Substitutions in a minibinder against chorismate mutase

The target is chorismate mutase from Hyphomicrobiales.

Target sequence: MDENATKTGLDAVREQIDTLDAQLRDLLVARARLVEDVARSKAHEPATTPLRPAREIQQMQALVDWHASQKPPFGLASLLAVWREIIGAALVQQGGLDVHVCGQTAALARDHFGTALQYHLHESAEAAARACDNDPSAVAVVPLDTQFMPTGGAGVFARLPILQPADRGQGGGAHAGGLCYGAVSVEPRAGMVTLVRARLAYGDATAVGRLIARNGADTLVEIPALLHADEIADKYGPSVVWLGNYDLLHVPDEQEA

Starting binder sequence: GKRKLTDEDMDEILDIAEEFMAENGYSNNNFSPILLLAEFFQKNGLDFTVDEAVDYVHNKLGIDEEMKELLRELVKLIKDYFERR

Folding the sequences together gives this model.
Amino acid sequence: MDENATKTGLDAVREQIDTLDAQLRDLLVARARLVEDVARSKAHEPATTPLRPAREIQQMQALVDWHASQKPPFGLASLLAVWREIIGAALVQQGGLDVHVCGQTAALARDHFGTALQYHLHESAEAAARACDNDPSAVAVVPLDTQFMPTGGAGVFARLPILQPADRGQGGGAHAGGLCYGAVSVEPRAGMVTLVRARLAYGDATAVGRLIARNGADTLVEIPALLHADEIADKYGPSVVWLGNYDLLHVPDEQEA
Amino acid sequence: GKRKLTDEDMDEILDIAEEFMAENGYSNNNFSPILLLAEFFQKNGLDFTVDEAVDYVHNKLGIDEEMKELLRELVKLIKDYFERR
């Protein structure tokens, strides 16, 4: 194969990529114009933030399902990362979001909410949660072992990362986790889980739900049902602390493919 | 396995695992590997090879070679603890 034919072939591919990139840009503009309509609709709602976790996880689940069925020539983690930046930019158009973090959660929060939002670094997880409690329009991302009590209608609305390391197609050892916390409107949906903190031995914790974290006698347990704070108090009493409700992202395993 | 681990045994496993991981520079925020190991111990008692336990965690998380070696040491530590007792 002569060198000129190879360069001409590469130049032709690059021109096709440039054409596709222009089309992607135009589609992003079209999407952004629709987000203006979303922003106007949300201005008539009582919610304090533009963040809608139930809708966002639904969008991500659709991408996961599409990726599994179509098996495109790019990774699931990359696809979701692109959409995280698109959603984050859209949140800026809708008024933005202040995200309070600590050293342990800053990277995790940025991976989840995208680069366009306003991040505030605190000296501790507790300081980040307090800043969020004082501002119902903000959210916080705190470590799994953070000792806090939800206040003022705030709760945990997501557990990060939403895409498990094995599904990302990489090794890397243990993966740090985090909790998204704030006074965020979480639309009830079948299949949501409930996060609680309790002083439970292993057997009692696993009888209640999935053990997510343990710090001495305190256990963080994910119950596979949608239960509100009053239901937790009625069912389990004051020793079990309701933290929040959220959706899980479900990635099909290899046997389903 | 032959012997079922009690709830107290499982709490001891988690205590051992948490201390081991902290001594090796991992924070409590890295619960997934040790929780998966605890699940494996609960399911199988002590009747398994070290590699079977580590492979279970790897199949769920995709862990690197450094973490595999740490978990091999941890599984050995836990098995030795219960065999001496």

All structures and effects on binding described here are computed predictions, plausible but not measured.

1. The first mutant changes binder aspartate 11 to arginine, aspartate 15 to tyrosine, glutamate 18 to aspartate and asparagine 28 to lysine. The three acidic residues, all on helix 1, form salt bridges with target Arg214, and Asp11 also hydrogen-bonds to the backbone of target Tyr202. Loop residue Asn28 grazes target Asp145 and Asn215. The mutant ranks far lower, and the starting design remains the current lead. No reliable bound structure emerges. Removing negative charge around Arg214 and placing another arginine beside it probably turns attraction into repulsion, though no substitution is tested alone.

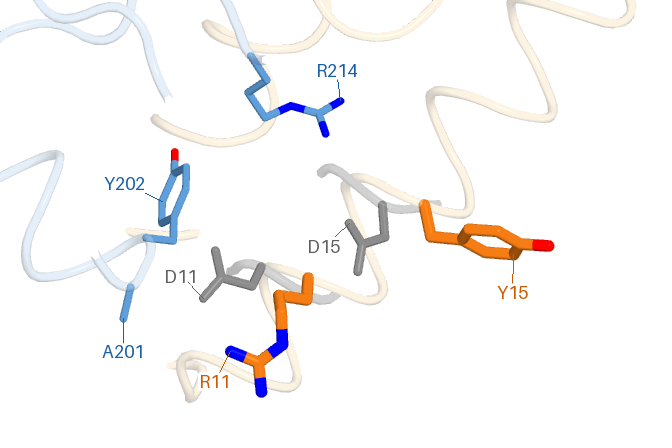
Binder aspartate 11 to arginine and aspartate 15 to tyrosine near target Ala201, Tyr202 and Arg214, with old side chains gray, new ones orange and target residues blue. Each close-up shows one of several predicted models, with close polar atoms joined by dashes; the text follows the consensus of the predictions, so the two can differ.

2. Binder asparagine 30, a loop residue that hydrogen-bonds to the backbone of target Ala176, changes to tyrosine. The ranking is essentially unchanged, and the substitution is not kept. The ring lies against target Ala174 and His175, while elsewhere binder Gln42 loses its hydrogen bond to target Tyr202. The added packing may roughly offset the lost interactions.

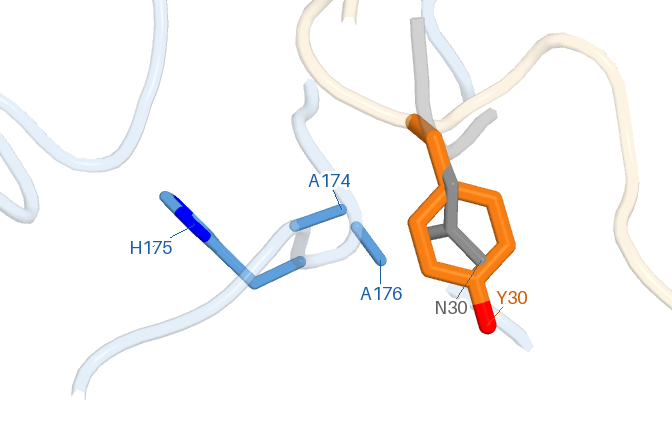
Binder asparagine 30 to tyrosine, beside target Ala174, His175 and Ala176.

3. This mutant changes binder asparagine 30, alanine 38 and glutamine 42 each to methionine, and isoleucine 63 to leucine. Asn30 bonds to the backbone of target Ala176, and Ile63 rests on target Gly173. On helix 2, Ala38 just reaches target Tyr202, to which Gln42 hydrogen-bonds. The calculation disfavors the combination, so it is dropped. Met30 contacts target Ala174 and the other methionines meet Tyr202, but the hydrogen bonds are gone, and Leu63 only brushes target Gly172. Binder Asp15 and Glu18 also lose their salt bridges to target Arg214. Nonpolar contact apparently fails to repay these polar losses.

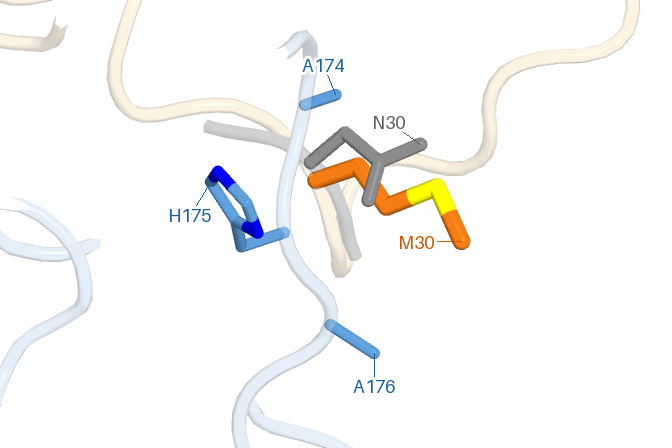
Binder asparagine 30 to methionine, with target Ala174, His175 and Ala176.

4. On binder helix 4, glutamate 69, which has no lasting contact with the target, changes to aspartate. The mutant ranks level with the current lead and is set aside. Asp69 does not engage the target either, so a shorter side chain of the same charge presumably matters little here.

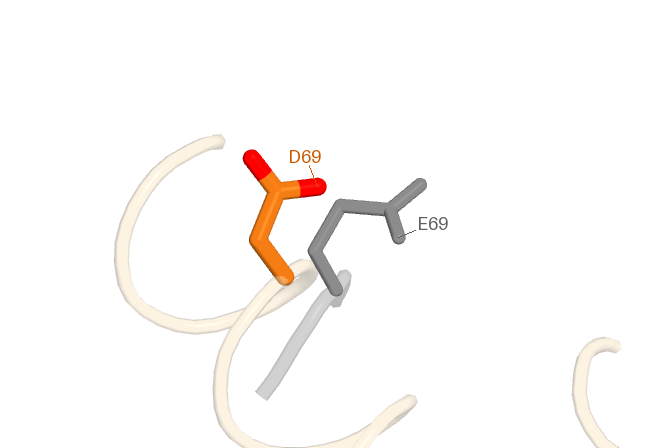
Binder glutamate 69 to aspartate, with no target residue near enough to show.

5. Binder leucine 61, on helix 3 and in slight contact with target Pro165 and Ala166, changes to phenylalanine. The substitution is computed to be about neutral and is not carried forward. Phe61 sits against target Pro165 and His175, and its backbone hydrogen-bonds to that of Ala166. Binder Pro33, however, loses contact with target Ala174, which may cancel the gain.

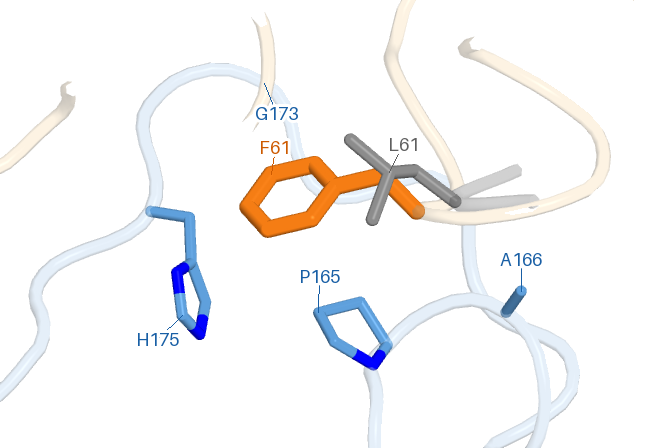
Binder leucine 61 to phenylalanine, among target Pro165, Ala166, Gly173 and His175.

6. Binder asparagine 28 changes to aspartate, asparagine 30 to phenylalanine, leucine 35 to glutamine and glutamine 42 to glutamate. Leu35, on helix 2, covers target Leu211 and Ile212. Asn28 lies near target Asp145, while Asn30 and Gln42 hydrogen-bond to target Ala176 and Tyr202, respectively. This mutant is expected to be a much weaker binder and is discarded. Its position on the target is uncertain. Glutamine may be too polar for the hydrophobic patch, and Asp28 may repel target Asp145, but these effects cannot be separated.

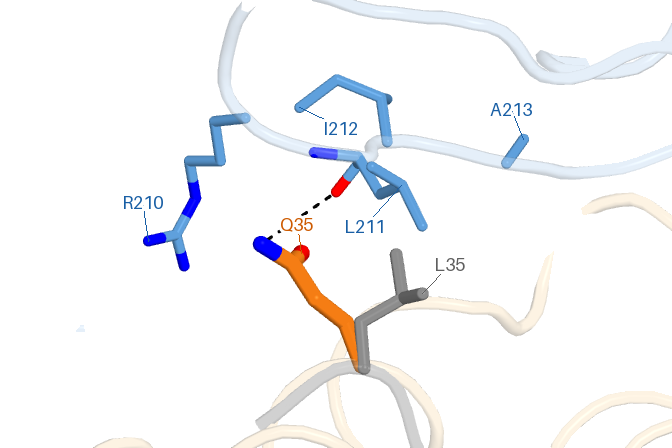
Binder leucine 35 to glutamine, facing target Arg210, Leu211, Ile212 and Ala213.

7. The substitutions here are binder aspartate 11 to glutamate, leucine 14 to isoleucine, asparagine 30 to histidine and leucine 35 to glutamate. Asp11 and Leu14 both engage target Tyr202 and Arg214, Asn30 bonds to target Ala176, and Leu35 lies on target Leu211 and Ile212. The set is strongly disfavored by the calculation, and the current lead stands. There is no dependable complex to inspect. A charge against nonpolar side chains is a likely cost, and even the conservative changes in length and branching at positions 11 and 14 could disturb the fit of helix 1.

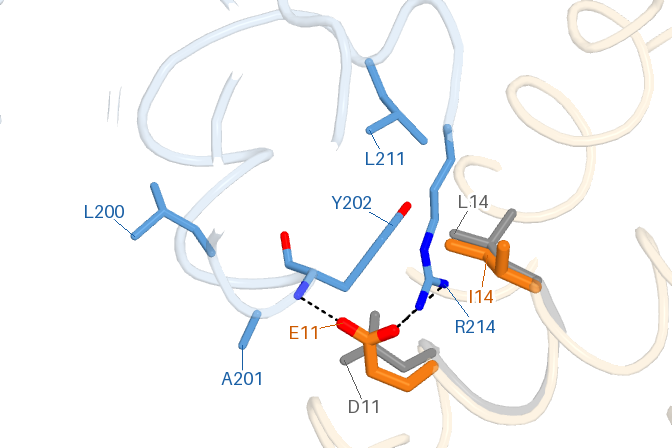
Binder aspartate 11 to glutamate and leucine 14 to isoleucine, near target Ala201, Tyr202, Leu211 and Arg214.

8. Binder phenylalanine 31 changes to methionine, glutamate 39 to asparagine, lysine 60 to isoleucine and methionine 67 to tyrosine. Phe31, on helix 2, nestles against target Leu144, Ala213 and Arg214, whereas the others only skim target Tyr202, Ala166 and Ala174, respectively. The mutant ranks far below the current lead and is not kept. The prediction settles on no clear binding mode. Loss of the Phe31 ring is the natural suspect, since that residue is the most engaged of the four, but it is not isolated here.

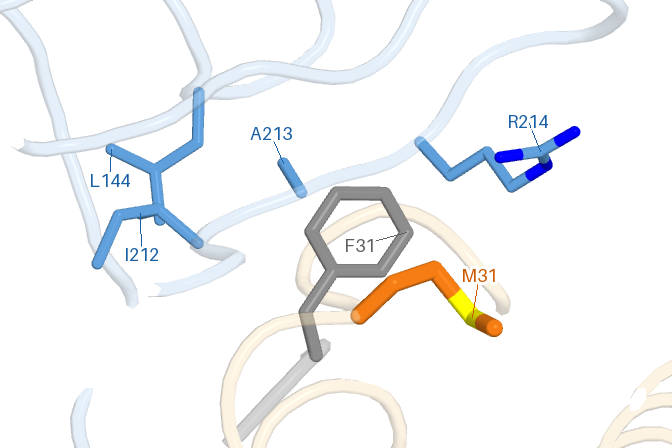
Binder phenylalanine 31 to methionine, with target Leu144, Ile212, Ala213 and Arg214.

9. Binder glycine 62, in a loop at the fringe of target Gly171 and Gly172, changes to aspartate. The calculation shows no real preference, so glycine stays. Asp62 touches target Gly171 and hydrogen-bonds to its backbone, while its own backbone bonds to that of target Gly173. These bonds may do little more than replace those the same groups would make with water.

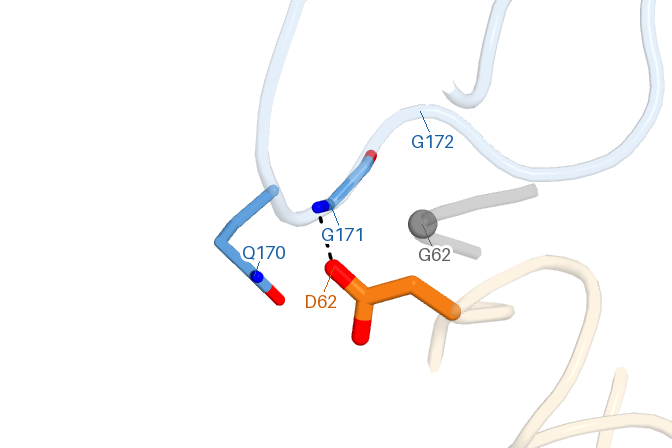
Binder glycine 62 to aspartate, next to target Gln170, Gly171 and Gly172.

10. This mutant changes binder asparagine 29 to serine, asparagine 30 to tyrosine, glutamine 42 to lysine and tyrosine 56 to histidine. Loop residue Asn29 contacts target Pro143 and Ala176 and hydrogen-bonds to the backbones of target Leu144 and Gly177. Asn30 bonds to target Ala176 and Gln42 to target Tyr202, while Tyr56 on helix 3 makes no persistent contact. The mutant ranks higher and becomes the current lead, with all four substitutions carried forward. Ser29 keeps hydrogen bonds to target Leu144 and Gly177, and Tyr30 spreads across target Ala174, His175 and Ala176. Lys42 scarcely reaches target Tyr202, and His56 stays out of the interface. Since Tyr30 alone is neutral in mutant 2, the smaller serine may help the neighboring ring settle, although the credit belongs to the set.

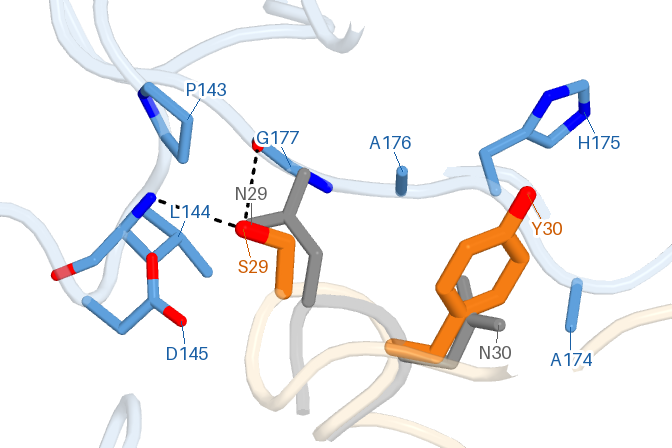
Binder asparagine 29 to serine and asparagine 30 to tyrosine, with target Pro143 through Asp145 and Ala174 through Gly177.

11. Binder phenylalanine 31 changes to methionine, leucine 35 to phenylalanine, glutamate 39 to tryptophan and glycine 62 to serine. In the current lead, Phe31 lies along the target strand from Leu211 to Arg214, and Leu35 meets target Leu211. Glu39 grazes target Tyr202, and Gly62 pairs with the backbone of target Gly172 and Gly173. The combination is computed to be highly unfavorable and is dropped. No trustworthy placement is found. As in mutant 8, methionine may be a poor replacement for the flat Phe31 ring, and the bulkier residues at 35 and 39 may crowd the interface.

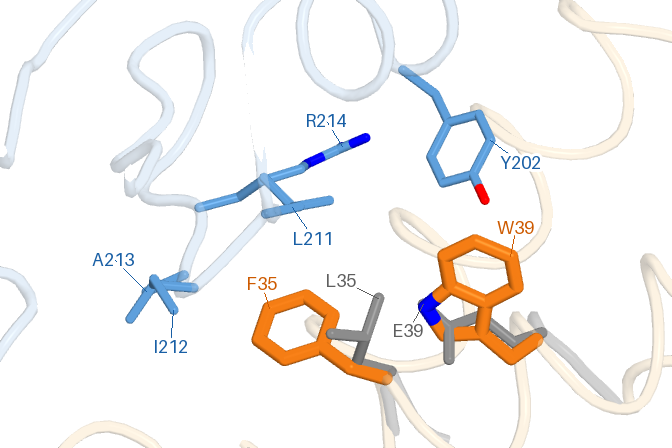
Binder glutamate 39 to tryptophan and leucine 35 to phenylalanine, overlaid on the earlier design's pose near target Tyr202 and Leu211 through Arg214.

12. Binder leucine 61, which now rests on target Pro165, changes to methionine. Predicted binding is about the same, and the current lead is retained. Met61 touches the same proline. Together with mutant 5, this suggests that the position accepts various hydrophobic side chains without much preference.

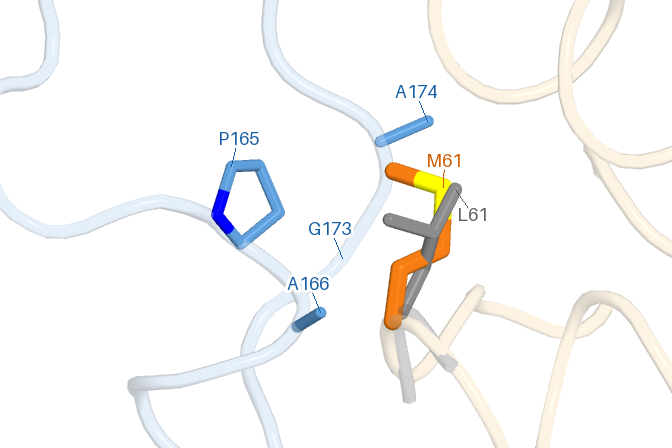
Binder leucine 61 to methionine, near target Pro165, Ala166, Gly173 and Ala174.

13. Binder serine 27 changes to aspartate, asparagine 28 to serine, serine 29 back to asparagine and leucine 35 to arginine. Ser27 brushes target Gln104, and Asn28 contacts target Asp145 and bonds to the backbone of target Arg214. Ser29 bonds to target Leu144 and Gly177, and Leu35 leans on target Leu211. A far weaker binder is expected, so none of these is adopted. The bound arrangement is too uncertain to read. Asn29 is compatible with the starting complex, so suspicion falls more on Arg35, which would bring a long, charged side chain onto a nonpolar surface.

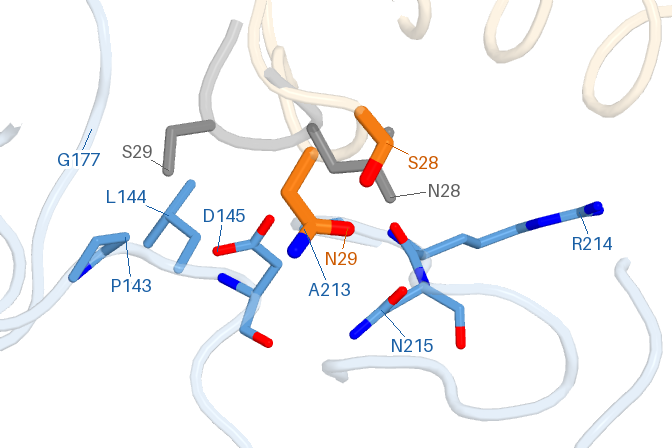
Binder serine 29 to asparagine and asparagine 28 to serine, overlaid on the earlier design's pose near target Leu144, Asp145, Gly177 and Arg214.

14. Binder glutamate 18, which lies against target Arg214 and forms a salt bridge with it, changes to glutamine. The calculation favors this substitution, and the mutant becomes the current lead. Gln18 still lies against Arg214 but now hydrogen-bonds to its backbone, and binder Asn28 gains a hydrogen bond to target Asp145. With binder Asp11 and Asp15 already pairing with the arginine, another negative charge may add little. A neutral amide of the same reach can donate a hydrogen bond and is probably easier to withdraw from water.

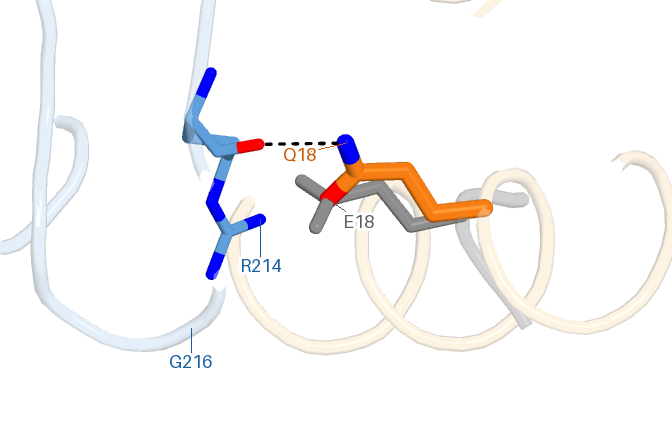
Binder glutamate 18 to glutamine, beside target Arg214 and Gly216.

15. This mutant changes binder glutamate 19 to alanine, leucine 36 to aspartate, histidine 56 back to tyrosine and isoleucine 63 to valine. Only Ile63 reaches the target, lightly, at Gly173 and Ala174. The ranking hardly moves, and the current lead stays. Val63 makes the same faint contact, and the other three remain off the interface. Binder Gln18 gains a hydrogen bond to target Arg214, while binder Asn28 and Ser29 give up some hydrogen bonding to target Asp145 and Gly177. The result suggests that His56 is not central to the gain in mutant 10.

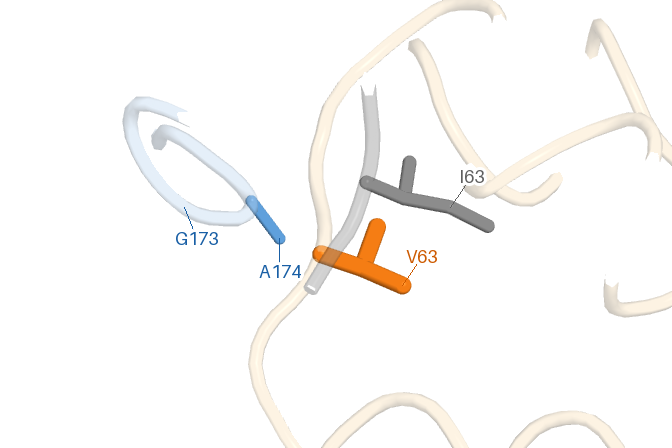
Binder isoleucine 63 to valine, with target Gly173 and Ala174.

16. Binder aspartate 11 changes to asparagine, leucine 14 to valine, asparagine 28 to glutamine and aspartate 64 to glutamate. Asp11 forms a salt bridge with target Arg214 and bonds to the backbone of target Tyr202, and Leu14 touches both residues. Asn28 hydrogen-bonds to target Asp145, while Asp64 has no regular partner on the target. The mutant ranks much lower and is rejected. It cannot be placed on the target with confidence. Charge may matter more at position 11 than at 18, and valine may be too short to fill the space Leu14 leaves, though Gln28 could also contribute.

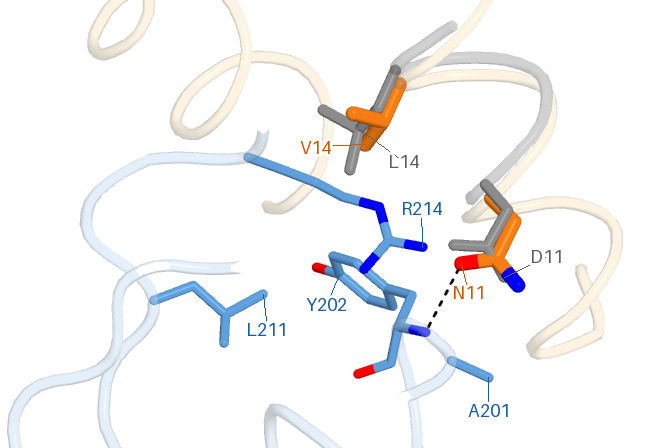
Binder aspartate 11 to asparagine and leucine 14 to valine, near target Ala201, Tyr202, Leu211 and Arg214.

The best design overall is mutant 14, which ranks far higher than the start and has a confidently predicted interface. It carries glutamate 18 to glutamine, asparagine 29 to serine, asparagine 30 to tyrosine, glutamine 42 to lysine and tyrosine 56 to histidine.

Final binder sequence: GKRKLTDEDMDEILDIAQEFMAENGYSNSYFSPILLLAEFFKKNGLDFTVDEAVDHVHNKLGIDEEMKELLRELVKLIKDYFERR

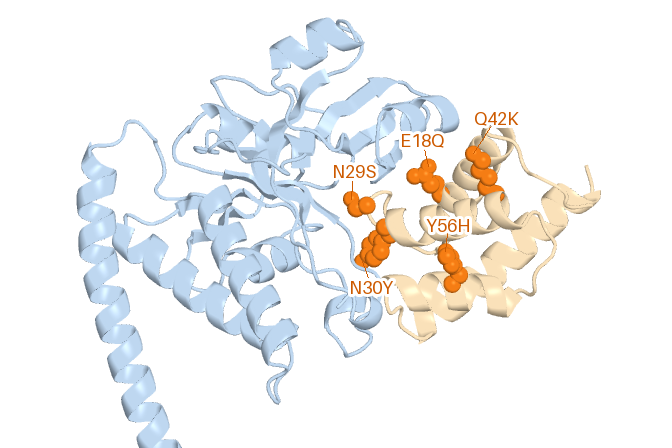
The whole final complex, with the target pale blue, the binder pale orange and side chains that differ from the start as orange spheres.

The predictions favor a binder whose first helix fits around target Tyr202 and Arg214. Binder Asp11 and Asp15 supply negative charge, Met10 and Leu14 provide nonpolar contact, and a neutral Gln18 bonds to the target backbone. That glutamine is the only gain traced to a single substitution.

In the following binder loop, the favored combination is Asn28 bonding to target Asp145, a small polar Ser29 bonding to the backbones of target Leu144 and Gly177, and an aromatic Tyr30 over target Ala174 through Ala176. On helix 2, the ring of binder Phe31 covers the target strand from Leu211 to Arg214, and binder Glu39 hydrogen-bonds to target Tyr202.

The calculation strongly disfavors every mutant that replaces binder Asp11, Leu14, Asn28, Phe31 or Leu35, although each carries several substitutions, so individual blame is uncertain. Positive charge facing target Arg214 appears best avoided. So do polar, charged or bulkier side chains at binder position 35, even though Leu35 is not among the main contacts of the final design. Substitutions at binder positions 61 and 62, or away from the interface, bring no predicted benefit by themselves, even when they add contacts.